User: The target is a transthyretin-like family protein from Ancylostoma ceylanicum, or possibly one domain of it.

Target sequence: MKVVIHFFLISSCYGGLSDWVPDTVFGYRQSVGVQGKVICNGKPLKNVGLLLEELGTSDTLLSHSVSSESGSFRLSGTGQGWFRLRTRLYFLHRCNYNGPCAAMTYKNIPSDYAVYGRKDKLVKFFDVVMDVSNTTRKTGAAYDCRFDPRSGKFTEL

Starting minibinder: SLKLWLRIFIDEDGSVRIEARGRASSPSEAQDAIREKLAKFGIDATPLSDSILRIRTEKGYIYLLIFYFRPNPDGSVSFTTELRRV

Folding the sequences together gives this model.
Amino acid sequence: MKVVIHFFLISSCYGGLSDWVPDTVFGYRQSVGVQGKVICNGKPLKNVGLLLEELGTSDTLLSHSVSSESGSFRLSGTGQGWFRLRTRLYFLHRCNYNGPCAAMTYKNIPSDYAVYGRKDKLVKFFDVVMDVSNTTRKTGAAYDCRFDPRSGKFTEL
Amino acid sequence: SLKLWLRIFIDEDGSVRIEARGRASSPSEAQDAIREKLAKFGIDATPLSDSILRIRTEKGYIYLLIFYFRPNPDGSVSFTTELRRV
Repeated sequence: MKVVIHFFLISSCYGGLSDWVPDTVFGYRQSVGVQGKVICNGKPLKNVGLLLEELGTSDTLLSHSVSSESGSFRLSGTGQGWFRLRTRLYFLHRCNYNGPCAAMTYKNIPSDYAVYGRKDKLVKFFDVVMDVSNTTRKTGAAYDCRFDPRSGKFTEL
Repeated sequence: SLKLWLRIFIDEDGSVRIEARGRASSPSEAQDAIREKLAKFGIDATPLSDSILRIRTEKGYIYLLIFYFRPNPDGSVSFTTELRRV
């Protein structure tokens, strides 16, 4: 459990790694930002659920949002890790899909967009134009049942 | 109250992977909620016990969805799951 270990290693100096101990007992604090637009069949798609997650032994939700009327989104989050954070943006939508739950696809965020520090250290957001038209085609399909694209609302997270 | 984290992956051959976790008022509430969602995908889920659902897909694949419950102070249960193909 990341939080428990953080509290275990309190403020004392550990051989000159003081920046590590108070803020980095679970590794380095890092932030990532992602922005862009979601497209369906050549047009902007509103009410796409967006989940920014840190990947690990147990995935951690860093931030969530819903695409605007123009299909636009912008979100950021802060996590902790001994290595560069691995993060992923999930898209929950109904583009070309009328079945249960939301169709799900994702984009991995390049690790060099994770910066050390909190969100105020973010210089550059990963910019993506995500075309979700093909995510409901045959080759394997994924679904997430926490978001309703018809209402634009997440169930409790 | 029910909090359900559920992701369903359906491969080209009809095999599935199910990731489920959350919080429910009881083990039966957790199972019923998951069974209801899976039924909408044509996936049959039959309780074998409070902690095990037998999963059968349309193509005939069989799995066990095994629940690991932890009681919460308010009387609700938190759970994670493991999917095992048989």

Every structure and outcome here is computed by a model, and none is measured in an assay.

What happens if the binder takes Arg7 to Tyr and Ile8 to Leu together, both in its first strand?

Advisor: Arg7 forms salt bridges with the target's Glu53 and Asp144 and rests against Tyr90 and Met104, while Ile8 hydrogen bonds to target Tyr143, backbone to backbone. Predicted binding is much weaker, and the model cannot place the mutant reliably. Losing the positive charge is a plausible cause, but this pair cannot separate the two mutations. The starting design remains the current lead.

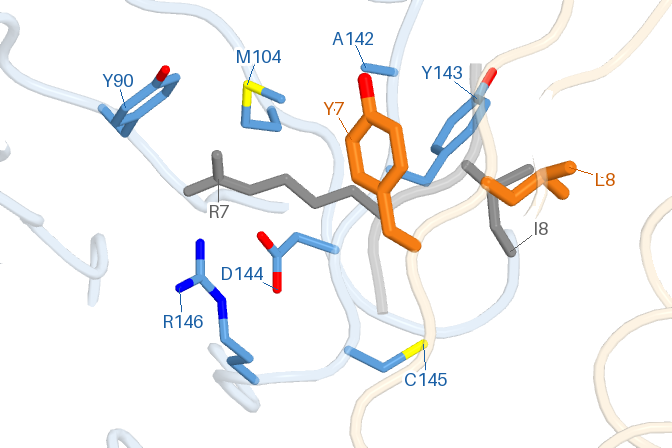
Arg7 to Tyr and Ile8 to Leu near target Tyr90, Met104, Tyr143 and Asp144, with old side chains gray, new ones orange and target residues blue. Only one of the repeated predictions is pictured each time, with dashes for its possible hydrogen bonds; the description keeps to bonds found in a majority of the models.

User: What about Ile8 to Trp alone?

Advisor: Ile8 meets target Tyr143 through its backbone. The mutation is computed to be strongly unfavorable, with no dependable bound structure. Trp can make the same backbone bonds, so its bulk may be disturbing the strand pairing or the binder's own packing.

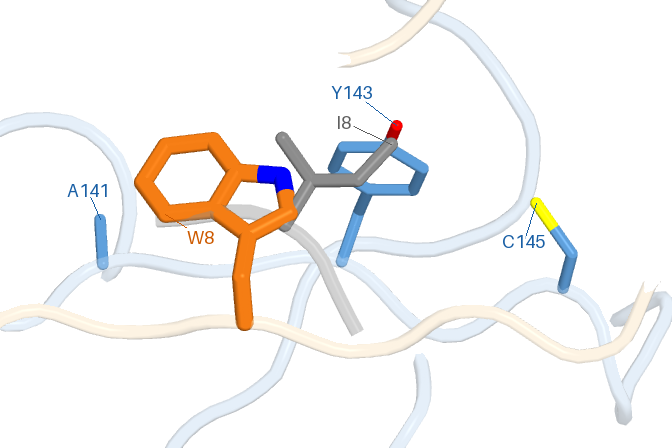
Ile8 to Trp beside target Ala141, Tyr143 and Cys145.

User: And Trp5 to Arg, earlier in that strand?

Advisor: Trp5 lies against the target's Arg146. The predicted effect is positive, and this mutant becomes the current lead. Arg5 forms a salt bridge with target Glu53 while still touching Arg146, and the binder's Arg21 gains a hydrogen bond to target Ser58. These polar contacts probably outweigh the repulsion between Arg5 and Arg146.

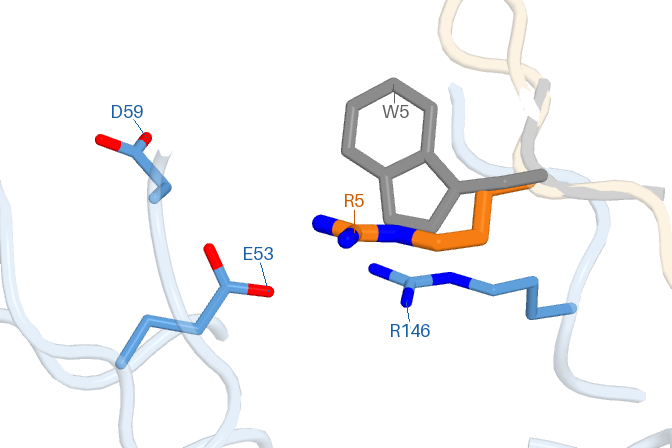
Trp5 to Arg among target Glu53, Asp59 and Arg146.

User: With Arg5 in place, how does Arg7 to Tyr fare by itself?

Advisor: Arg7 is the binder's link to both Glu53 and Asp144 on the target. Predicted binding is far weaker, and no trustworthy pose emerges. This mutation is therefore damaging without any change at Ile8, likely because a neutral ring cannot replace a positive charge between acidic side chains.

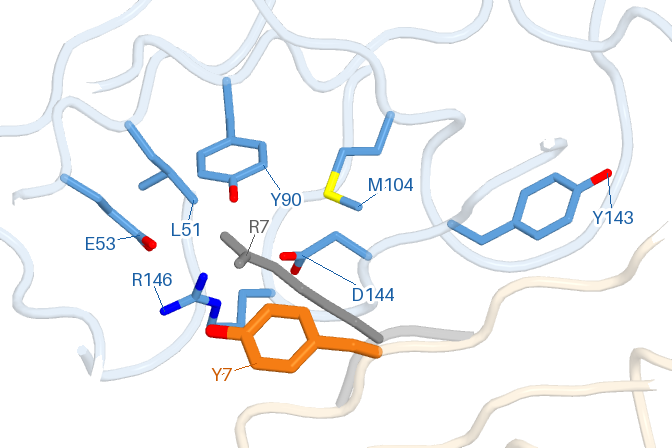
Arg7 to Tyr, laid onto the earlier design's pose, near target Glu53, Tyr90, Met104 and Asp144.

User: What do Lys3 to Met and Phe41 to Met do together?

Advisor: Lys3, in the binder's opening loop, only grazes target Glu156. Phe41, on the first helix, nestles against target Pro100, Cys101 and Tyr143. The pair is computed to be highly unfavorable, leaving the binder's position uncertain. Losing the well-packed ring looks the likelier cause, though neither mutation is isolated here.

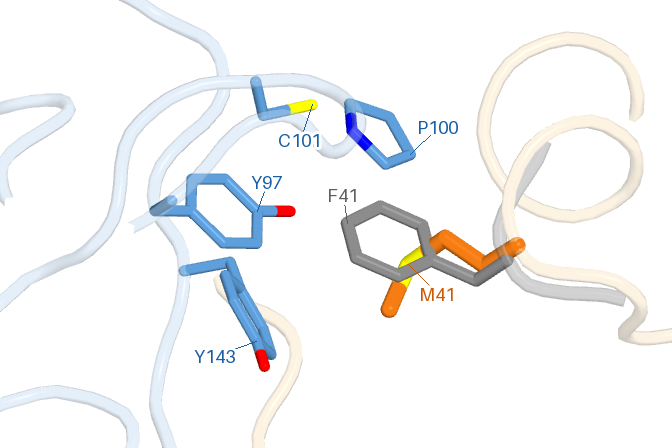
Phe41 to Met, laid onto the earlier design's pose, with target Tyr97, Pro100, Cys101 and Tyr143.

User: How about the neighboring helix position, Lys40 to Gln?

Advisor: Lys40 leans on the target's Pro100. Predicted binding is essentially unchanged, so the current lead keeps Lys40. Gln touches the same proline, which suggests that this contact uses the side chain's carbon atoms and has little need of a charge.

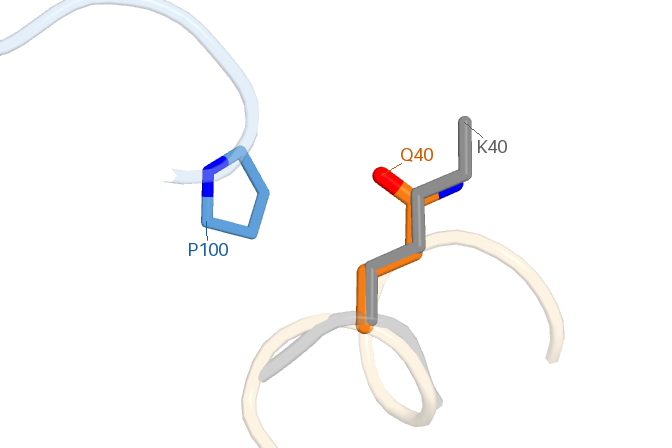
Lys40 to Gln next to target Pro100.

User: And Lys37 to Leu, on the same helix?

Advisor: Lys37 makes only glancing contact with target Cys101. The predicted effect is negative. Leu brushes Cys101 and Cys145 without packing firmly on either, so the added hydrophobicity seems to buy little. The contacts do not explain the loss itself.

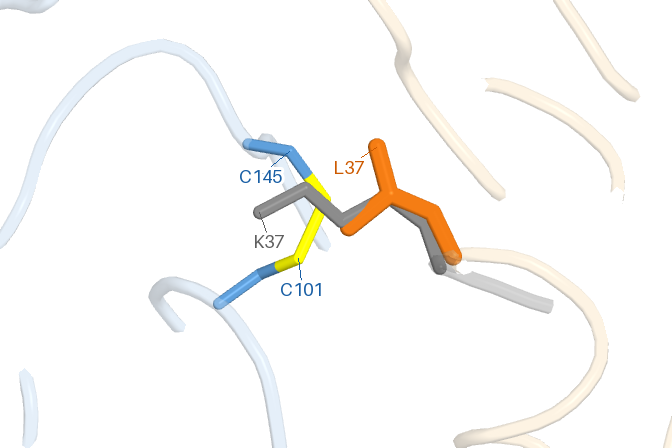
Lys37 to Leu near target Cys101 and Cys145.

User: What does Arg21 to His do in the binder's second strand?

Advisor: Arg21 hydrogen bonds to Ser58 in a target loop. With this mutation, predicted binding is much weaker. His holds no lasting contact with the target, probably because it is too short to span the gap. It is also mostly uncharged, a poorer match for a loop that carries Asp59.

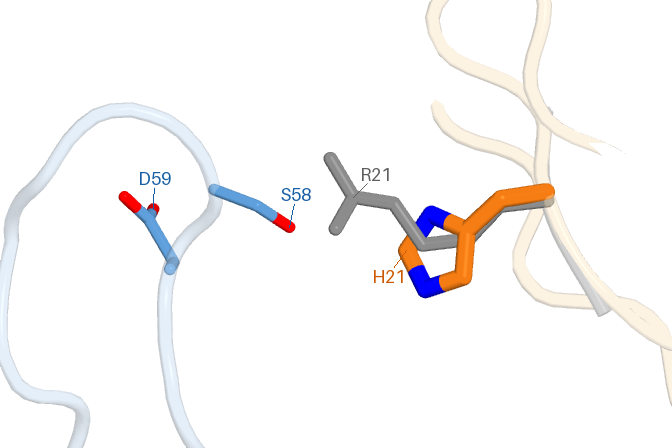
Arg21 to His opposite target Ser58 and Asp59.

User: What about Tyr68 to Phe, in the fifth strand?

Advisor: Tyr68 has no consistent contact with the target. The predicted effect is neutral, and the mutation is not carried forward. Phe also stays clear of the target, although the binder's Glu12 now touches target Thr139. A hydroxyl away from the interface seems to matter little.

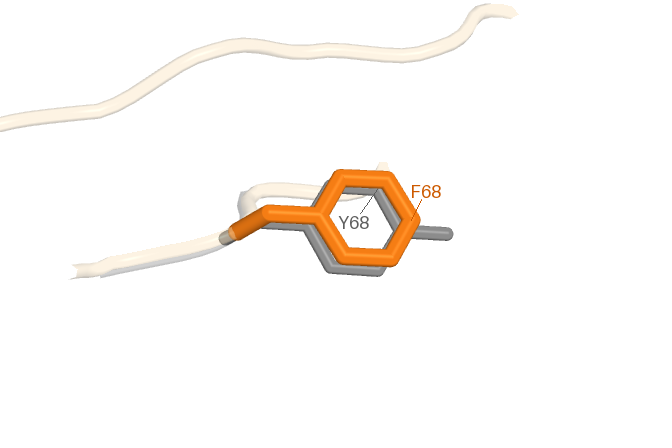
Tyr68 to Phe, with no target residue close enough to be drawn.

User: What happens with Arg5 to Gly?

Advisor: Arg5 pairs with the target's Glu53 and lies against Arg146. The mutation is computed to be unfavorable. Gly only skims target Arg146 and Glu156, and both the salt bridge and the bond from binder Arg21 to target Ser58 disappear. Those losses probably cost more than removing the repulsion from Arg146 returns, and Gly may also loosen the strand.

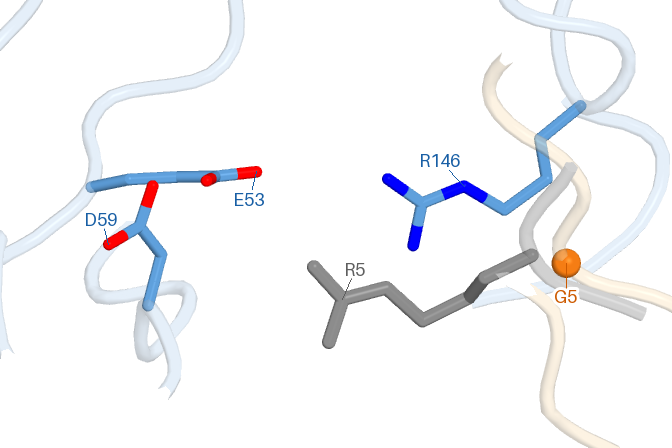
Arg5 to Gly with target Glu53, Asp59 and Arg146.

User: And Glu12 to Asp, in the loop after the first strand?

Advisor: In the current lead, Glu12 rests against target Lys138. Predicted binding is weaker with Asp, even though it touches target Thr139 and hydrogen bonds to it. The longer Glu may keep its negative charge better placed near the lysine, but the contacts give no firm explanation. A new hydrogen bond does not guarantee a gain.

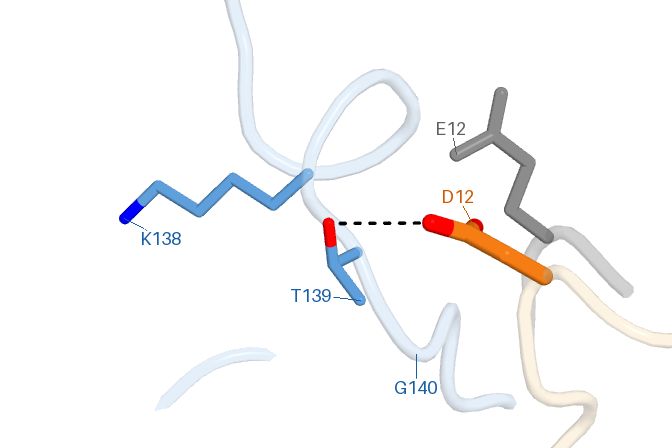
Glu12 to Asp beside target Lys138, Thr139 and Gly140.

User: How does Arg21 to Trp turn out?

Advisor: Here again the starting point is Arg21's hydrogen bond to target Ser58. The predicted effect is strongly negative. Trp hardly reaches target Asp59 and loses the Ser58 bond. Elsewhere, binder Ser1 gains a hydrogen bond to target Glu156 and binder Arg7 a salt bridge to Asp59, but these do not compensate. Taken with His, this suggests that the loop calls for Arg's flexible reach and charged tip, which neither ring supplies.

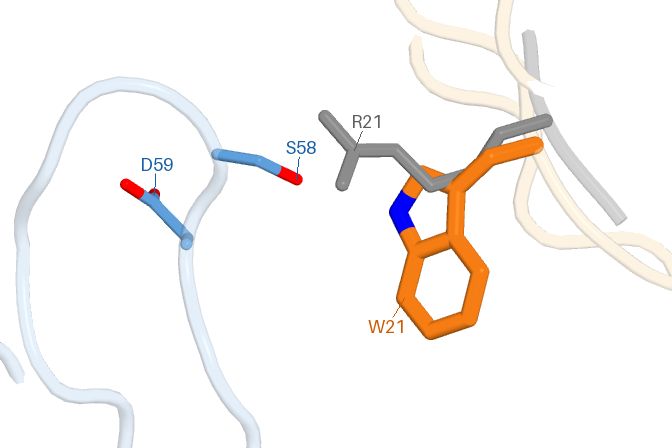
Arg21 to Trp facing target Ser58 and Asp59.

User: What about Phe9 to Ala, back in the first strand?

Advisor: Phe9 covers the target's Met104 and Ala142. The mutation is computed to be very unfavorable, and the model finds no convincing way to dock the binder. A methyl group presumably leaves most of this hydrophobic patch uncovered, removing support from the paired strands.

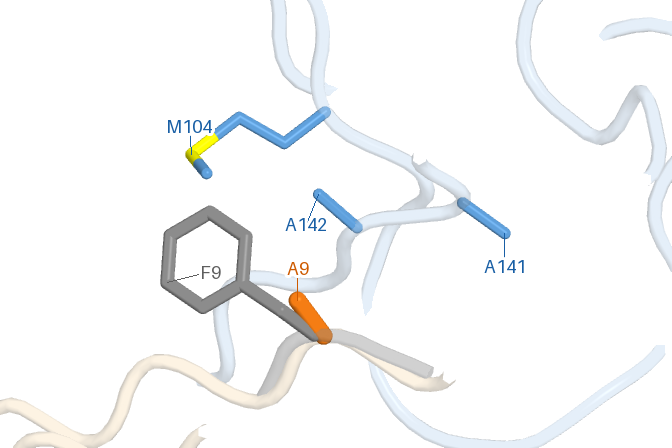
Phe9 to Ala, laid onto the earlier design's pose, by target Met104, Ala141 and Ala142.

User: And Phe41 to Tyr?

Advisor: The Phe41 ring sits against target Pro100, Cys101 and Tyr143. Predicted binding is far weaker, with no reliable pose. Only a hydroxyl is added, so the site may be too snug or too nonpolar to accept it. A close fit to Phe would also be consistent with the earlier mutant carrying Met here.

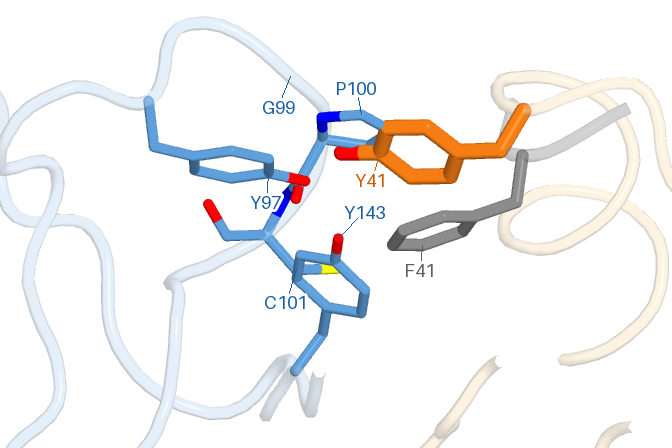
Phe41 to Tyr, laid onto the earlier design's pose, near target Tyr97, Pro100, Cys101 and Tyr143.

User: What comes of combining Leu4 to Asp with Lys40 to Gln?

Advisor: Leu4, in the opening loop, makes faint contact with target Arg146, and Lys40 lies on target Pro100. The combination is computed to be favorable and becomes the current lead, with both mutations kept. Asp4 settles against Arg146, despite the like-charged Glu156 nearby, and Gln40 stays on Pro100. Binder Leu2 gains contact with target His64, Arg5 leaves Arg146 and its repulsion behind, and Arg7 no longer touches target Tyr90.

Since Gln40 alone makes no appreciable difference, Asp4 is the likely source of the gain. An acid plausibly suits Arg146 better than a neighboring arginine does, although no salt bridge is modelled between them.

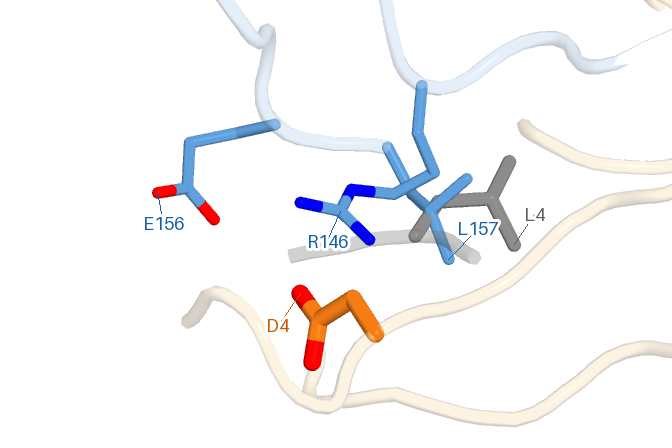
Leu4 to Asp, with the old binder laid onto the new pose, near target Arg146, Glu156 and Leu157.

User: On that background, what does Phe9 to Tyr do?

Advisor: Phe9 still lies over the target's Met104 and Ala142. Predicted binding is about the same, so Phe stays. Tyr keeps those contacts, and binder Leu2 picks up one with target Leu61. Alongside the Ala result, this suggests that the ring is what matters, and that there is room here for a hydroxyl that position 41 does not tolerate.

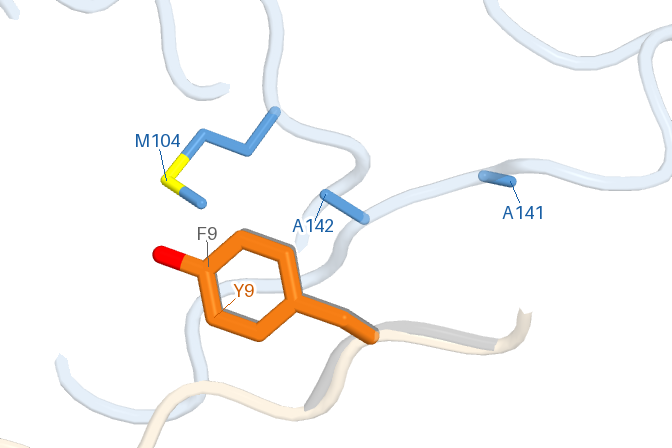
Phe9 to Tyr over target Met104, Ala141 and Ala142.

User: How about Arg5 to Tyr?

Advisor: Arg5's contact is now its salt bridge with target Glu53. The predicted effect is negative. Tyr gives up that bridge and lies against target Arg146, as the original Trp does. Trp, Gly and Tyr all trail Arg, which points to the charge pair as the useful feature.

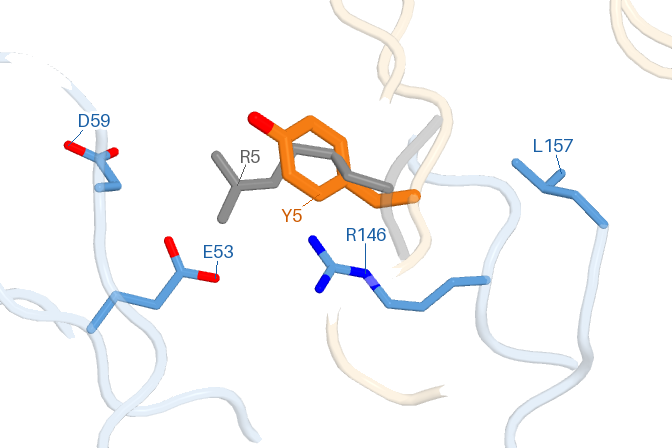
Arg5 to Tyr among target Glu53, Asp59, Arg146 and Leu157.

User: And Arg21 to Asn together with Gln40 to Arg?

Advisor: Arg21 now hydrogen bonds to target Ser58 and the backbone of Asp59, while Gln40 touches target Pro100. Predicted binding is weaker, and the current lead stands. Asn makes no stable contact with the target, whereas Arg40 remains on Pro100. Losing Arg21's reach would fit the His and Trp results, but a contribution from Arg40 cannot be excluded.

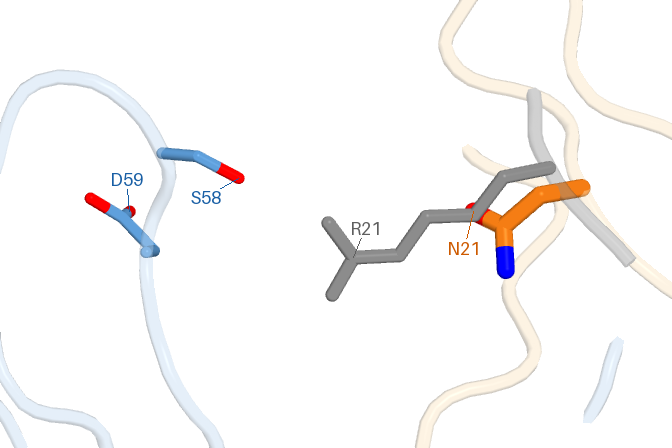
Arg21 to Asn across from target Ser58 and Asp59.

User: Which design is best overall?

Advisor: It is the one carrying Leu4 to Asp, Trp5 to Arg and Lys40 to Gln. Its predicted binding is much stronger than the starting design's, and its interface is modelled with confidence.

Final sequence: SLKDRLRIFIDEDGSVRIEARGRASSPSEAQDAIREKLAQFGIDATPLSDSILRIRTEKGYIYLLIFYFRPNPDGSVSFTTELRRV

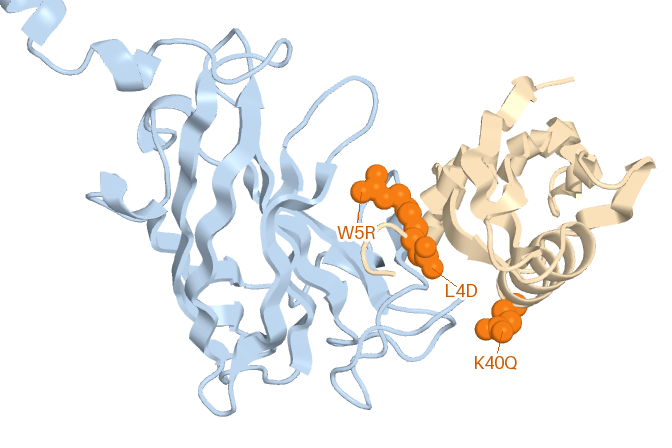
The whole final complex, with the target pale blue, the binder pale orange and side chains that differ from the start as orange spheres.

User: What does this target want from a binder?

Advisor: The predictions favor a strand that pairs its backbone with the target's, through binder Leu6, Ile8 and Ile10 opposite Cys145, Tyr143 and Ala141. Around it they favor arginines at binder position 7 for target Glu53 and Asp144, at 5 for Glu53, and at 21 for the Ser58 and Asp59 loop. An acid at position 4 appears to suit target Arg146.

For hydrophobic packing, they favor Phe or Tyr at binder position 9 over target Met104 and Ala142, and Phe at 41 against Pro100, Cys101 and Tyr143. Position 40 accepts Lys or Gln, and position 68 Tyr or Phe.

The largest predicted losses argue against Tyr at 7 or 41, Trp at 8, Ala at 9, and His or Trp at 21. Giving up Arg5, shortening Glu12 to Asp and replacing Lys37 with Leu are also computed to be unfavorable, though less severely.